# Mutations at a nanobody's interface with a Prevotellaceae aspartic protease

The nanobody studied here covers a patch of strands and loops on its target, a retroviral-like aspartic protease family protein from Prevotellaceae. The patch combines aromatic and aliphatic side chains with a basic loop, several acidic residues and exposed backbone.

Target sequence: MQKISKKHPCRVNTIQTDCVITPFFERKKGVLVSGCEVESTVWDTGATNTIISSAVIDALGLKPVRQTQIEGVGGCMDSSVYKINIYVDGCLEFTGIEALSGDIGDYDVIIGMDIITLGDFVITNKDDQTWFAFRYPSSEHIEF

Starting nanobody: EVQLVESGGGLVQAGGSLRLSCVASGIEELAYYVAWYRQPPGNERDWVATILYDVPMIADSVKGRFTVSRDNAKNTLYLQMNSLEPEDTATYYCWDKDYEIWGQGTLVTVSS

Here is the predicted structure of the unmutated complex.
């Protein structure tokens, strides 16, 4: 069971974590793989796929594994797909994620539903204090 | 046989510092993902710090006070603990992702 919790002293508009991105790789001894530490990682239930910025792609020298089309308001757009590993707060590991390239403003990474639905994602706001928790794999349904 | 052995624990007054070491044997080099955890008395193990390749990651509860580093020539992982508080009292364990093994732990006691 991998898990993270973040307890904010106030209500927040975005759920952000620190993370490290690496290229996808076979684990072999003696092989060093560079990671890109990113500060602006947003968890977004409105995103179908995880998205990485051009800055992350350039920093890691990533090459796409394929091309795809995504649907947006103005129609279909071409996007490149990159196979990566994502490490959140040194205690969550997501390997072989197929992330899309995209214009995501000032953010470096958007963690989408492809990752969020792997576990249990919880936000509470009692007393105007936003608490975030995520655990992986999923272990229980919550019903009010 | 792969083994992790922690050392450097002991009794220290609040505000003091300690440096923990974790020496790996039975392997040619440390894993790309090695970490420190701690278990306070009567509680579960909590994540403290990770080195992922050359990138350190530190838990929010100790950020600014603890740092993690590694010496690949010595197959050793370090945890530098500064400004220690009584709440830091715990048994500290190192962990290797590749072998999924723990060390024996080293006890740190911080007195007020």
């Amino acid at each position: 069971m991998q898990k993270i919790s973040k307890k904010h002293p106030c209500r927040v508009n975005t759920i952000q974590t620190d993370c490290v991105i690496t290229p996808f790789f076979e684990r072999k001894k003696g092989v060093l793989v560079s990671g890109c530490e990113v500060e602006s990682t947003v968890w977004d239930t409105g995103a179908t796929n995880t998205i990485i910025s051009s800055a992350v792609i350039d920093a890691l020298g990533l090459k796409p594994v394929r091309q795809t089309q995504i649907e947006g308001v103005g129609g279909c757009m071409d996007s490149s797909v990159y196979k990566i590993n994502i490490y959140v707060d040194g205690c969550l590991e997501f390997t072989g994620i197929e992330a899309l390239s995209g214009d995501i403003g000032d953010y470096d990474v958007i963690i989408g539903m492809d990752i969020i639905t792997l576990g249990d994602f919880v936000i509470t706001n009692k007393d105007d204090q936003t608490w975030f928790a995520f655990r992986y794999p999923s272990s229980e349904h919550i019903e009010f | 046989e792969v083994q992790l052995v922690e050392s450097g624990g002991g009794l220290v007054q609040a505000g003091g510092s300690l440096r923990l070491s974790c020496v790996a044997s039975g392997i040619e080099e440390l894993a790309y993902y090695v970490a420190w955890y701690r278990q306070p008395p009567g509680n579960e193990r909590d994540w403290v710090a990770t080195i992922l390749y050359d990138v350190p990651m530190i838990a929010d509860s100790v950020k600014g006070r603890f740092t993690v580093s590694r010496d690949n020539a010595k197959n050793t992982l370090y945890l530098q603990m500064n400004s220690l508080e009584p709440e830091d009292t715990a048994t500290y364990y190192c962990w290797d992702k590749d072998y999924e093994i723990w060390g024996q732990g080293t006890l740190v006691t911080v007195s007020s």

All structures and changes in binding described here come from computation, not experiment. Numbering is sequential along each chain and follows no antibody scheme. Residues belong to the nanobody unless marked as the target's.

At the outset, Y32 and Y33 of CDR1 meet target F25 and Y87, respectively, while CDR2 covers target V20. In CDR3, K97 forms a salt bridge with target E93, and D98 with target R27. Each variant is made from and compared with the current lead, initially this starting design.

## T50→W

The CDR2 mutation T50→W is expected to hurt binding. Threonine lies against target G90 and hydrogen-bonds to its backbone. The variant cannot be placed reliably, but tryptophan probably needs more room than this close approach allows.

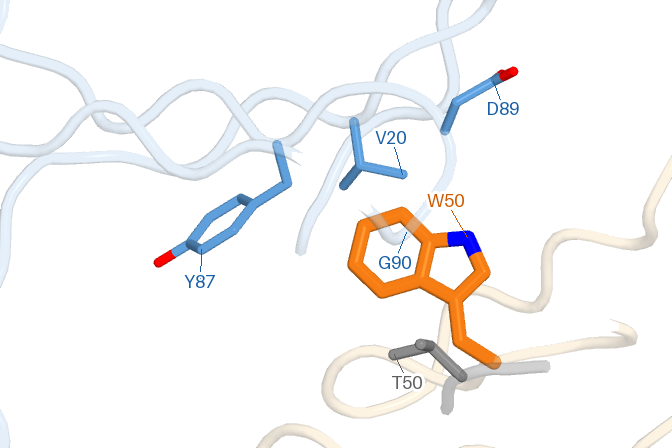
T50→W beside target Y87, D89 and G90, with the old side chain gray, the new one orange and target residues blue. These views use one predicted model apiece and draw its polar contacts as dashes; the text follows the consensus of the predictions, so the two can differ.

## Y32→F, L52→K and Y53→V

The variant combining Y32→F, L52→K and Y53→V is predicted to bind far more weakly. In the current lead, both tyrosines touch target F25, and L52 rests on target V20 and Y87. No dependable arrangement emerges for the variant. Placing a charged lysine on a nonpolar surface is a plausible cost, although this comparison cannot separate the mutations.

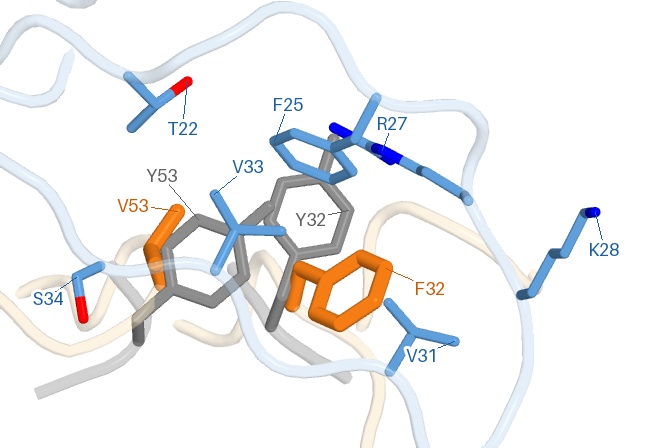
Y32→F and Y53→V near target F25, R27 and V33.

## Y32→R

With Y32→R alone, the nanobody is expected to be a much weaker binder. The tyrosine lies against target F25 and R27 and hydrogen-bonds to target R27 and E93. Arginine's contacts are uncertain, but losing the ring and bringing positive charge near target R27 could both be unfavorable.

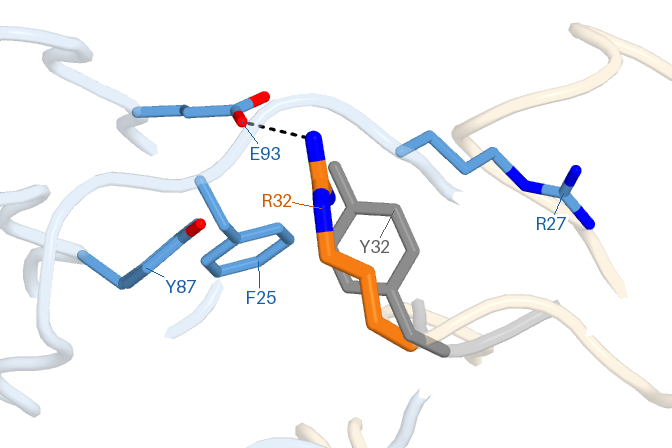
Y32→R among target F25, R27, Y87 and E93.

## Y32→F

With Y32→F alone, the nanobody is predicted to bind far more tightly, and this variant becomes the current lead. Phenylalanine gives up the hydrogen bonds, stays against target F25 and R27, and also reaches target Y87. The site therefore seems to prefer an aromatic ring without a polar tip.

Adjustments in CDR2 may contribute: Y53 moves from target V33 to target L32, D54 hydrogen-bonds to target S34, and V55 meets target G35. The result also suggests that L52→K, Y53→V or both account for the earlier combined loss.

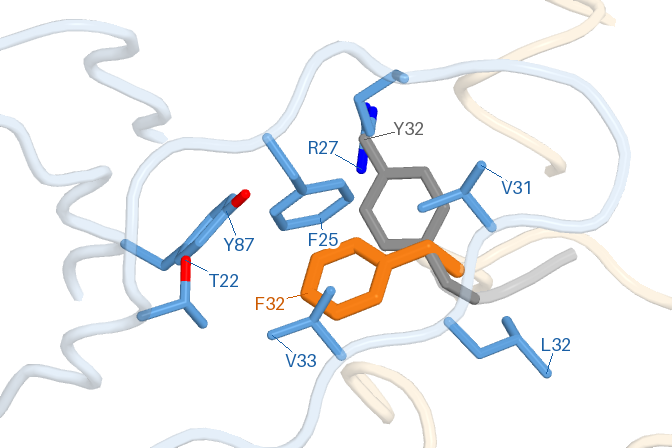
Y32→F among target F25, R27, V33 and Y87.

## K97→R

K97→R in CDR3 is expected to give a weaker binder. Arginine preserves the salt bridge to target E93 but also presses against the positively charged target R27. F32 loses contact with that residue, and D54 loses its hydrogen bond to target S34. Repulsion between the arginines may explain why this conservative mutation is costly.

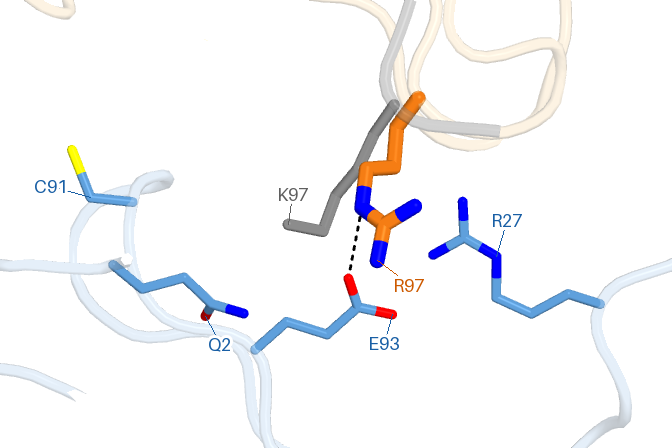
K97→R with target R27, C91 and E93.

## E29→D, L52→V and K97→T

Together, E29→D, L52→V and K97→T are expected to hurt binding greatly. D29 lacks the hydrogen bond that E29 makes to the backbone of target G30. V52 keeps target Y87 but no longer reaches target V20, and T97 forfeits the salt bridge to target E93. Although Y33 gains contact with target E93, the shortened side chains appear collectively to lack the necessary reach.

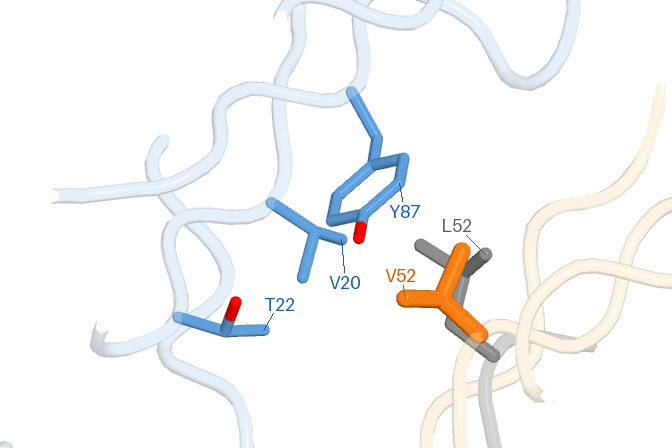
L52→V beside target V20, T22 and Y87.

## E28→W, F32→K and Y53→M

A nanobody carrying E28→W, F32→K and Y53→M is predicted to bind much more weakly. E28 only grazes target K29, whereas F32 sits among target F25, R27 and Y87, and Y53 leans on target L32. The new contacts are unresolved. Lysine at position 32 may repeat the difficulty of arginine, but its share of the loss is unknown.

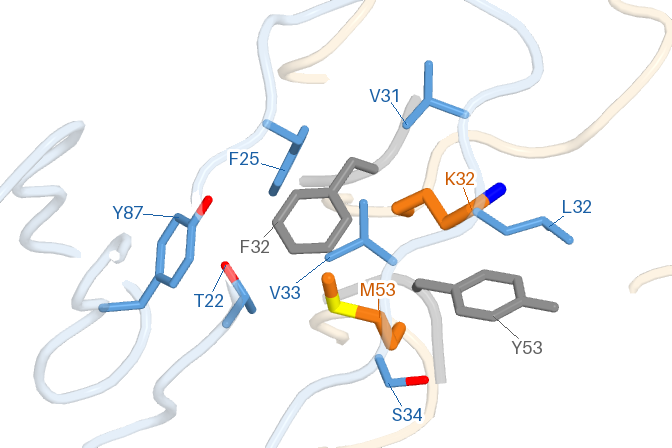
F32→K and Y53→M near target F25, L32 and Y87.

## Y33→E, V55→S and M57→W

Y33→E, V55→S and M57→W are expected to produce a far weaker binder. Y33 and M57 both contact target Y87, while V55 and M57 cover target V20. Without a trustworthy model of the variant, lost nonpolar contact, added charge near acidic target residues and crowding by tryptophan all remain possible causes.

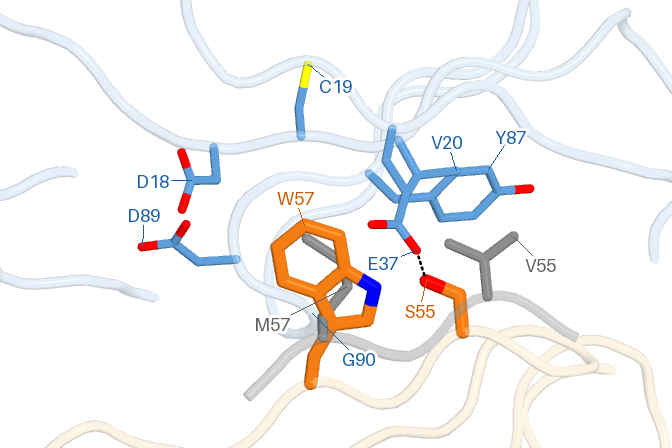
M57→W and V55→S with target V20, E37, Y87 and D89.

## A31→E

The CDR1 mutation A31→E is expected to help binding and joins F32 in the current lead. Alanine scarcely reaches target L32, whereas glutamate lies along target K29 and hydrogen-bonds to the backbone of target G30. Y99 also gains contact with target K29, and D54 settles against target S34. A longer, acidic side chain plausibly suits this basic loop, although no new salt bridge appears.

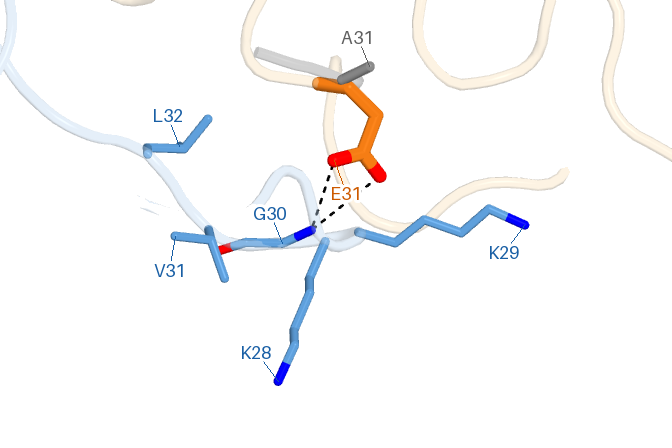
A31→E beside target K29, G30 and L32.

## E31→Y, F32→G and Y99→F

After E31→Y, F32→G and Y99→F, the nanobody is predicted to bind far more weakly. Y31 exchanges the contacts with target K29 and G30 for contact and a backbone hydrogen bond with target V31. F99 lets go of target K29, and G32 only brushes target R27. Removing the ring that meets target F25 and Y87 is a likely contributor, though it is not tested alone.

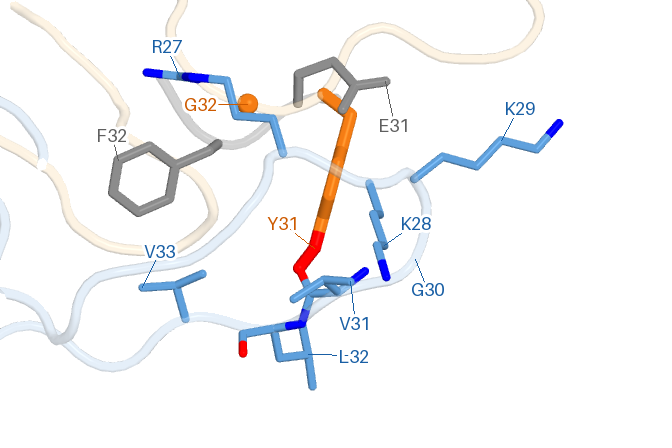
E31→Y and F32→G along target R27, K29, G30 and V31.

## M57→Q

M57→Q in CDR2 is expected to make the nanobody a weaker binder. Glutamine adds hydrogen bonds to the backbone of target Y87 and G90 but loses methionine's close fit against target C19, Y87 and V88. E31 also loses its hydrogen bond to target G30. In this background, the new polar contacts apparently do not repay those losses.

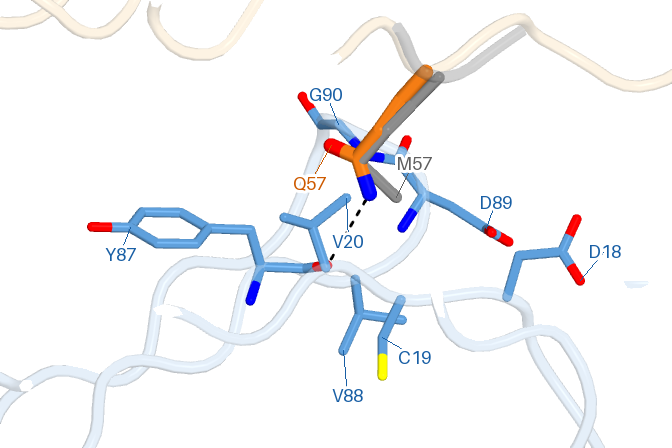
M57→Q near target C19, V20, Y87 and G90.

## Y33→K, D98→S and Y99→F

The combination of Y33→K, D98→S and Y99→F is expected to hurt binding severely. In the current lead, Y33 contacts target Y87 and G90, D98 pairs with target R27, and Y99 touches target K29. The variant's placement is uncertain. Serine cannot preserve the salt bridge, however, and a more positive surface may be poorly matched to the target's basic loop.

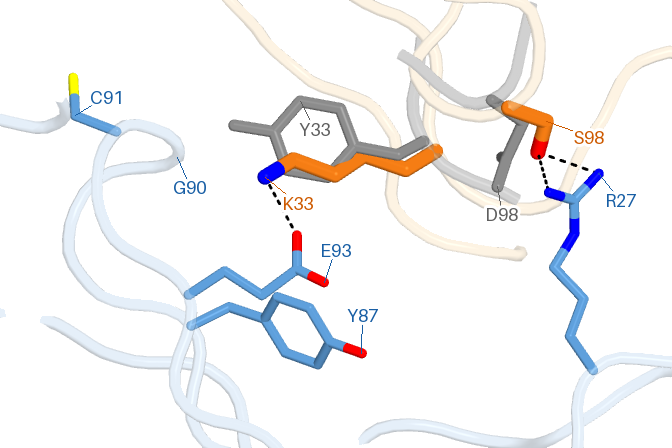
Y33→K and D98→S with target R27, Y87 and G90.

## P56→R

The P56→R variant is predicted to bind much more weakly. Proline makes only marginal contact with target E37, and arginine finds no lasting partner, so local contacts do not explain the result. Elsewhere, E31, F32 and Y53 lose interactions with target G30, Y87 and L32, respectively. Proline may hold CDR2 in a shape that supports the wider interface.

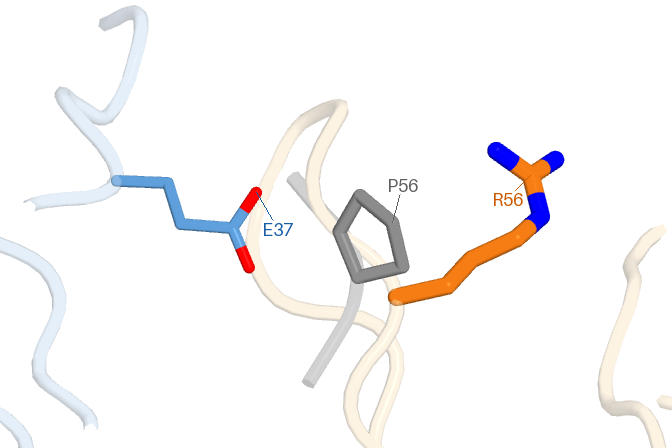
P56→R beside target E37.

## E29→L

E29→L in CDR1 is expected to yield a weaker binder. Glutamate skims target G30 and L32, and leucine skims only the latter. D54 loosens against target S34, while K97 draws closer to target E93. These small changes offer no clear explanation, although a largely exposed position may favor a polar residue.

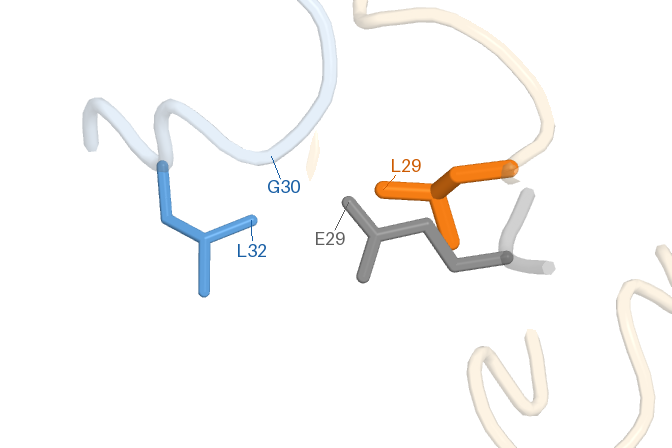
E29→L near target G30 and L32.

## F32→M, P56→R and Y99→F

With F32→M, P56→R and Y99→F, the nanobody is expected to be a far weaker binder. M32 maintains none of the ring's contacts with target F25, R27 and Y87, F99 loses target K29, and R56 remains at the fringe of target E37. Because P56→R alone carries a large predicted penalty, the cost of the other mutations cannot be judged.

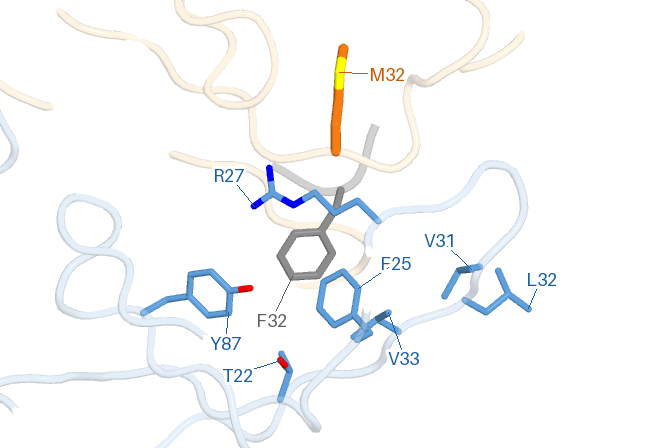
F32→M among target F25, R27 and Y87.

## Y33→L, Y53→N and M57→Q

The variant with Y33→L, Y53→N and M57→Q is predicted to bind more tightly and becomes the current lead. L33 stays against target Y87 but gives up target G90. N53 retains target L32 and adds contact with target V33, including a backbone hydrogen bond. Q57 covers less surface than methionine, touching target V20 and hydrogen-bonding to the backbone of target Y87.

Nearby, F32 gains target V33 and framework Y37 gains target C91, while D54 leaves target S34 and D60 approaches the like-charged target D89. Since M57→Q alone is expected to hurt, its companions presumably either outweigh its cost or change how it fits. Neither can be credited individually.

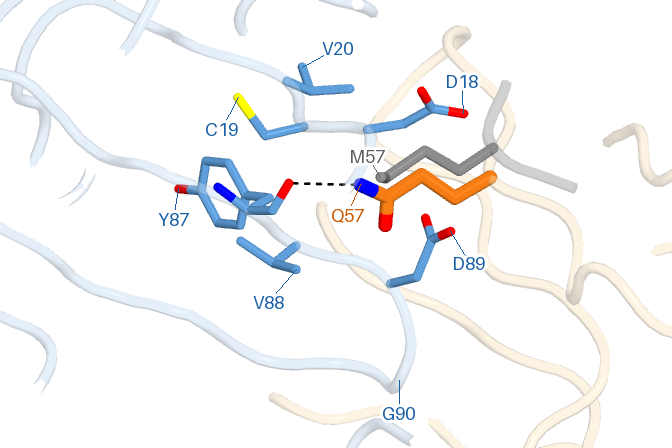
M57→Q with target V20, Y87, D89 and G90.

## V55→I

V55→I in CDR2 is expected to hurt binding. Isoleucine retains valine's contacts with target V20 and E37 and adds target G35, while T50 regains its hydrogen bond to target G90. However, Q57 loses its hydrogen bond to target Y87, and Y37 separates from target C91. The extra bulk may shift neighboring residues, though these mixed changes do not settle the cause.

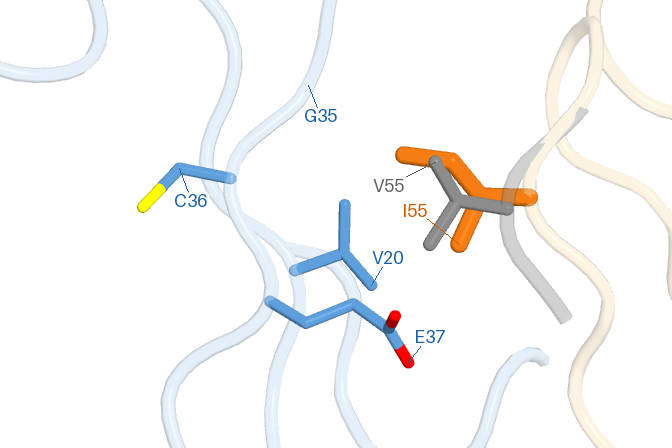
V55→I beside target V20, G35 and E37.

## F32→V, P56→T and D98→E

A nanobody bearing F32→V, P56→T and D98→E is predicted to bind far more weakly. The mutations remove the ring lying against target F25 and Y87, replace the CDR2 proline and lengthen the partner of target R27. Any of these could contribute, and no reliable structure is available to distinguish them.

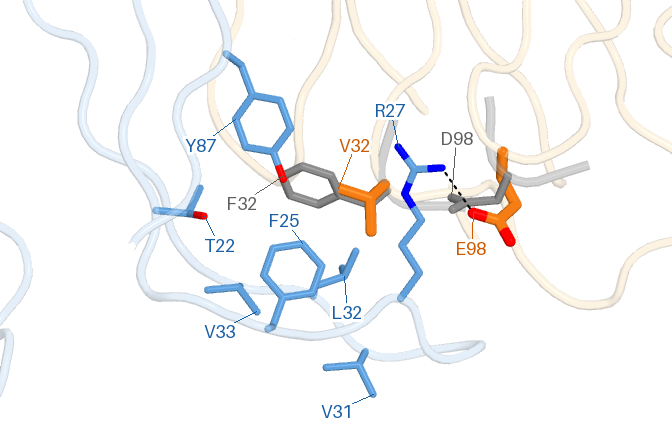
F32→V and D98→E near target F25, R27, V33 and Y87.

## The design with A31→E, Y32→F, Y33→L, Y53→N and M57→Q

The best design overall carries these five mutations. Its interface is modelled with confidence, and it is expected to be a much stronger binder than the starting nanobody.

Final sequence: EVQLVESGGGLVQAGGSLRLSCVASGIEELEFLVAWYRQPPGNERDWVATILNDVPQIADSVKGRFTVSRDNAKNTLYLQMNSLEPEDTATYYCWDKDYEIWGQGTLVTVSS

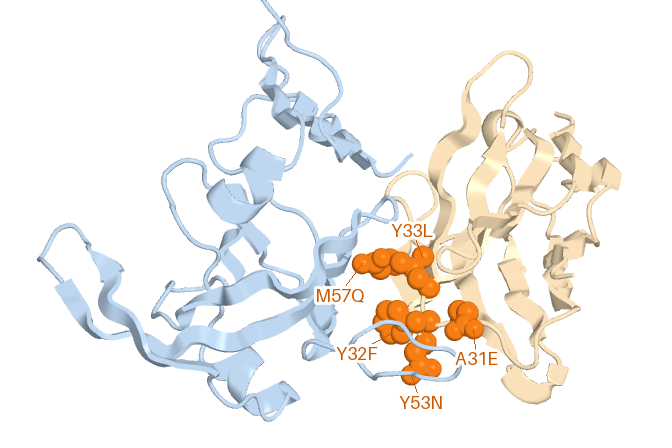
The final complex, with the target pale blue, the nanobody pale orange and side chains that differ from the start as orange spheres.

## What the target favors in a binder

The predictions most clearly favor phenylalanine at position 32, against target F25, R27, V33 and Y87. Moderately sized nonpolar residues, L33, L52 and V55, extend coverage across target Y87 and V20. Glutamate is favored over alanine at position 31, beside the basic loop. The amides N53 and Q57 hydrogen-bond to target backbone, but their benefit is supported only as a set with L33.

The favored designs also keep K97 paired with target E93, D98 paired with target R27, and proline at position 56. Single mutations argue against arginine at positions 32, 56 and 97, extra bulk at 50 and 55, and leucine at 29. Combined mutations suggest, less directly, avoiding charge at 33 and 52 and shorter side chains at 52 and 97. Overall, the predictions favor a closely fitted nonpolar center bordered by polar groups that meet the target's backbone and complement its charges.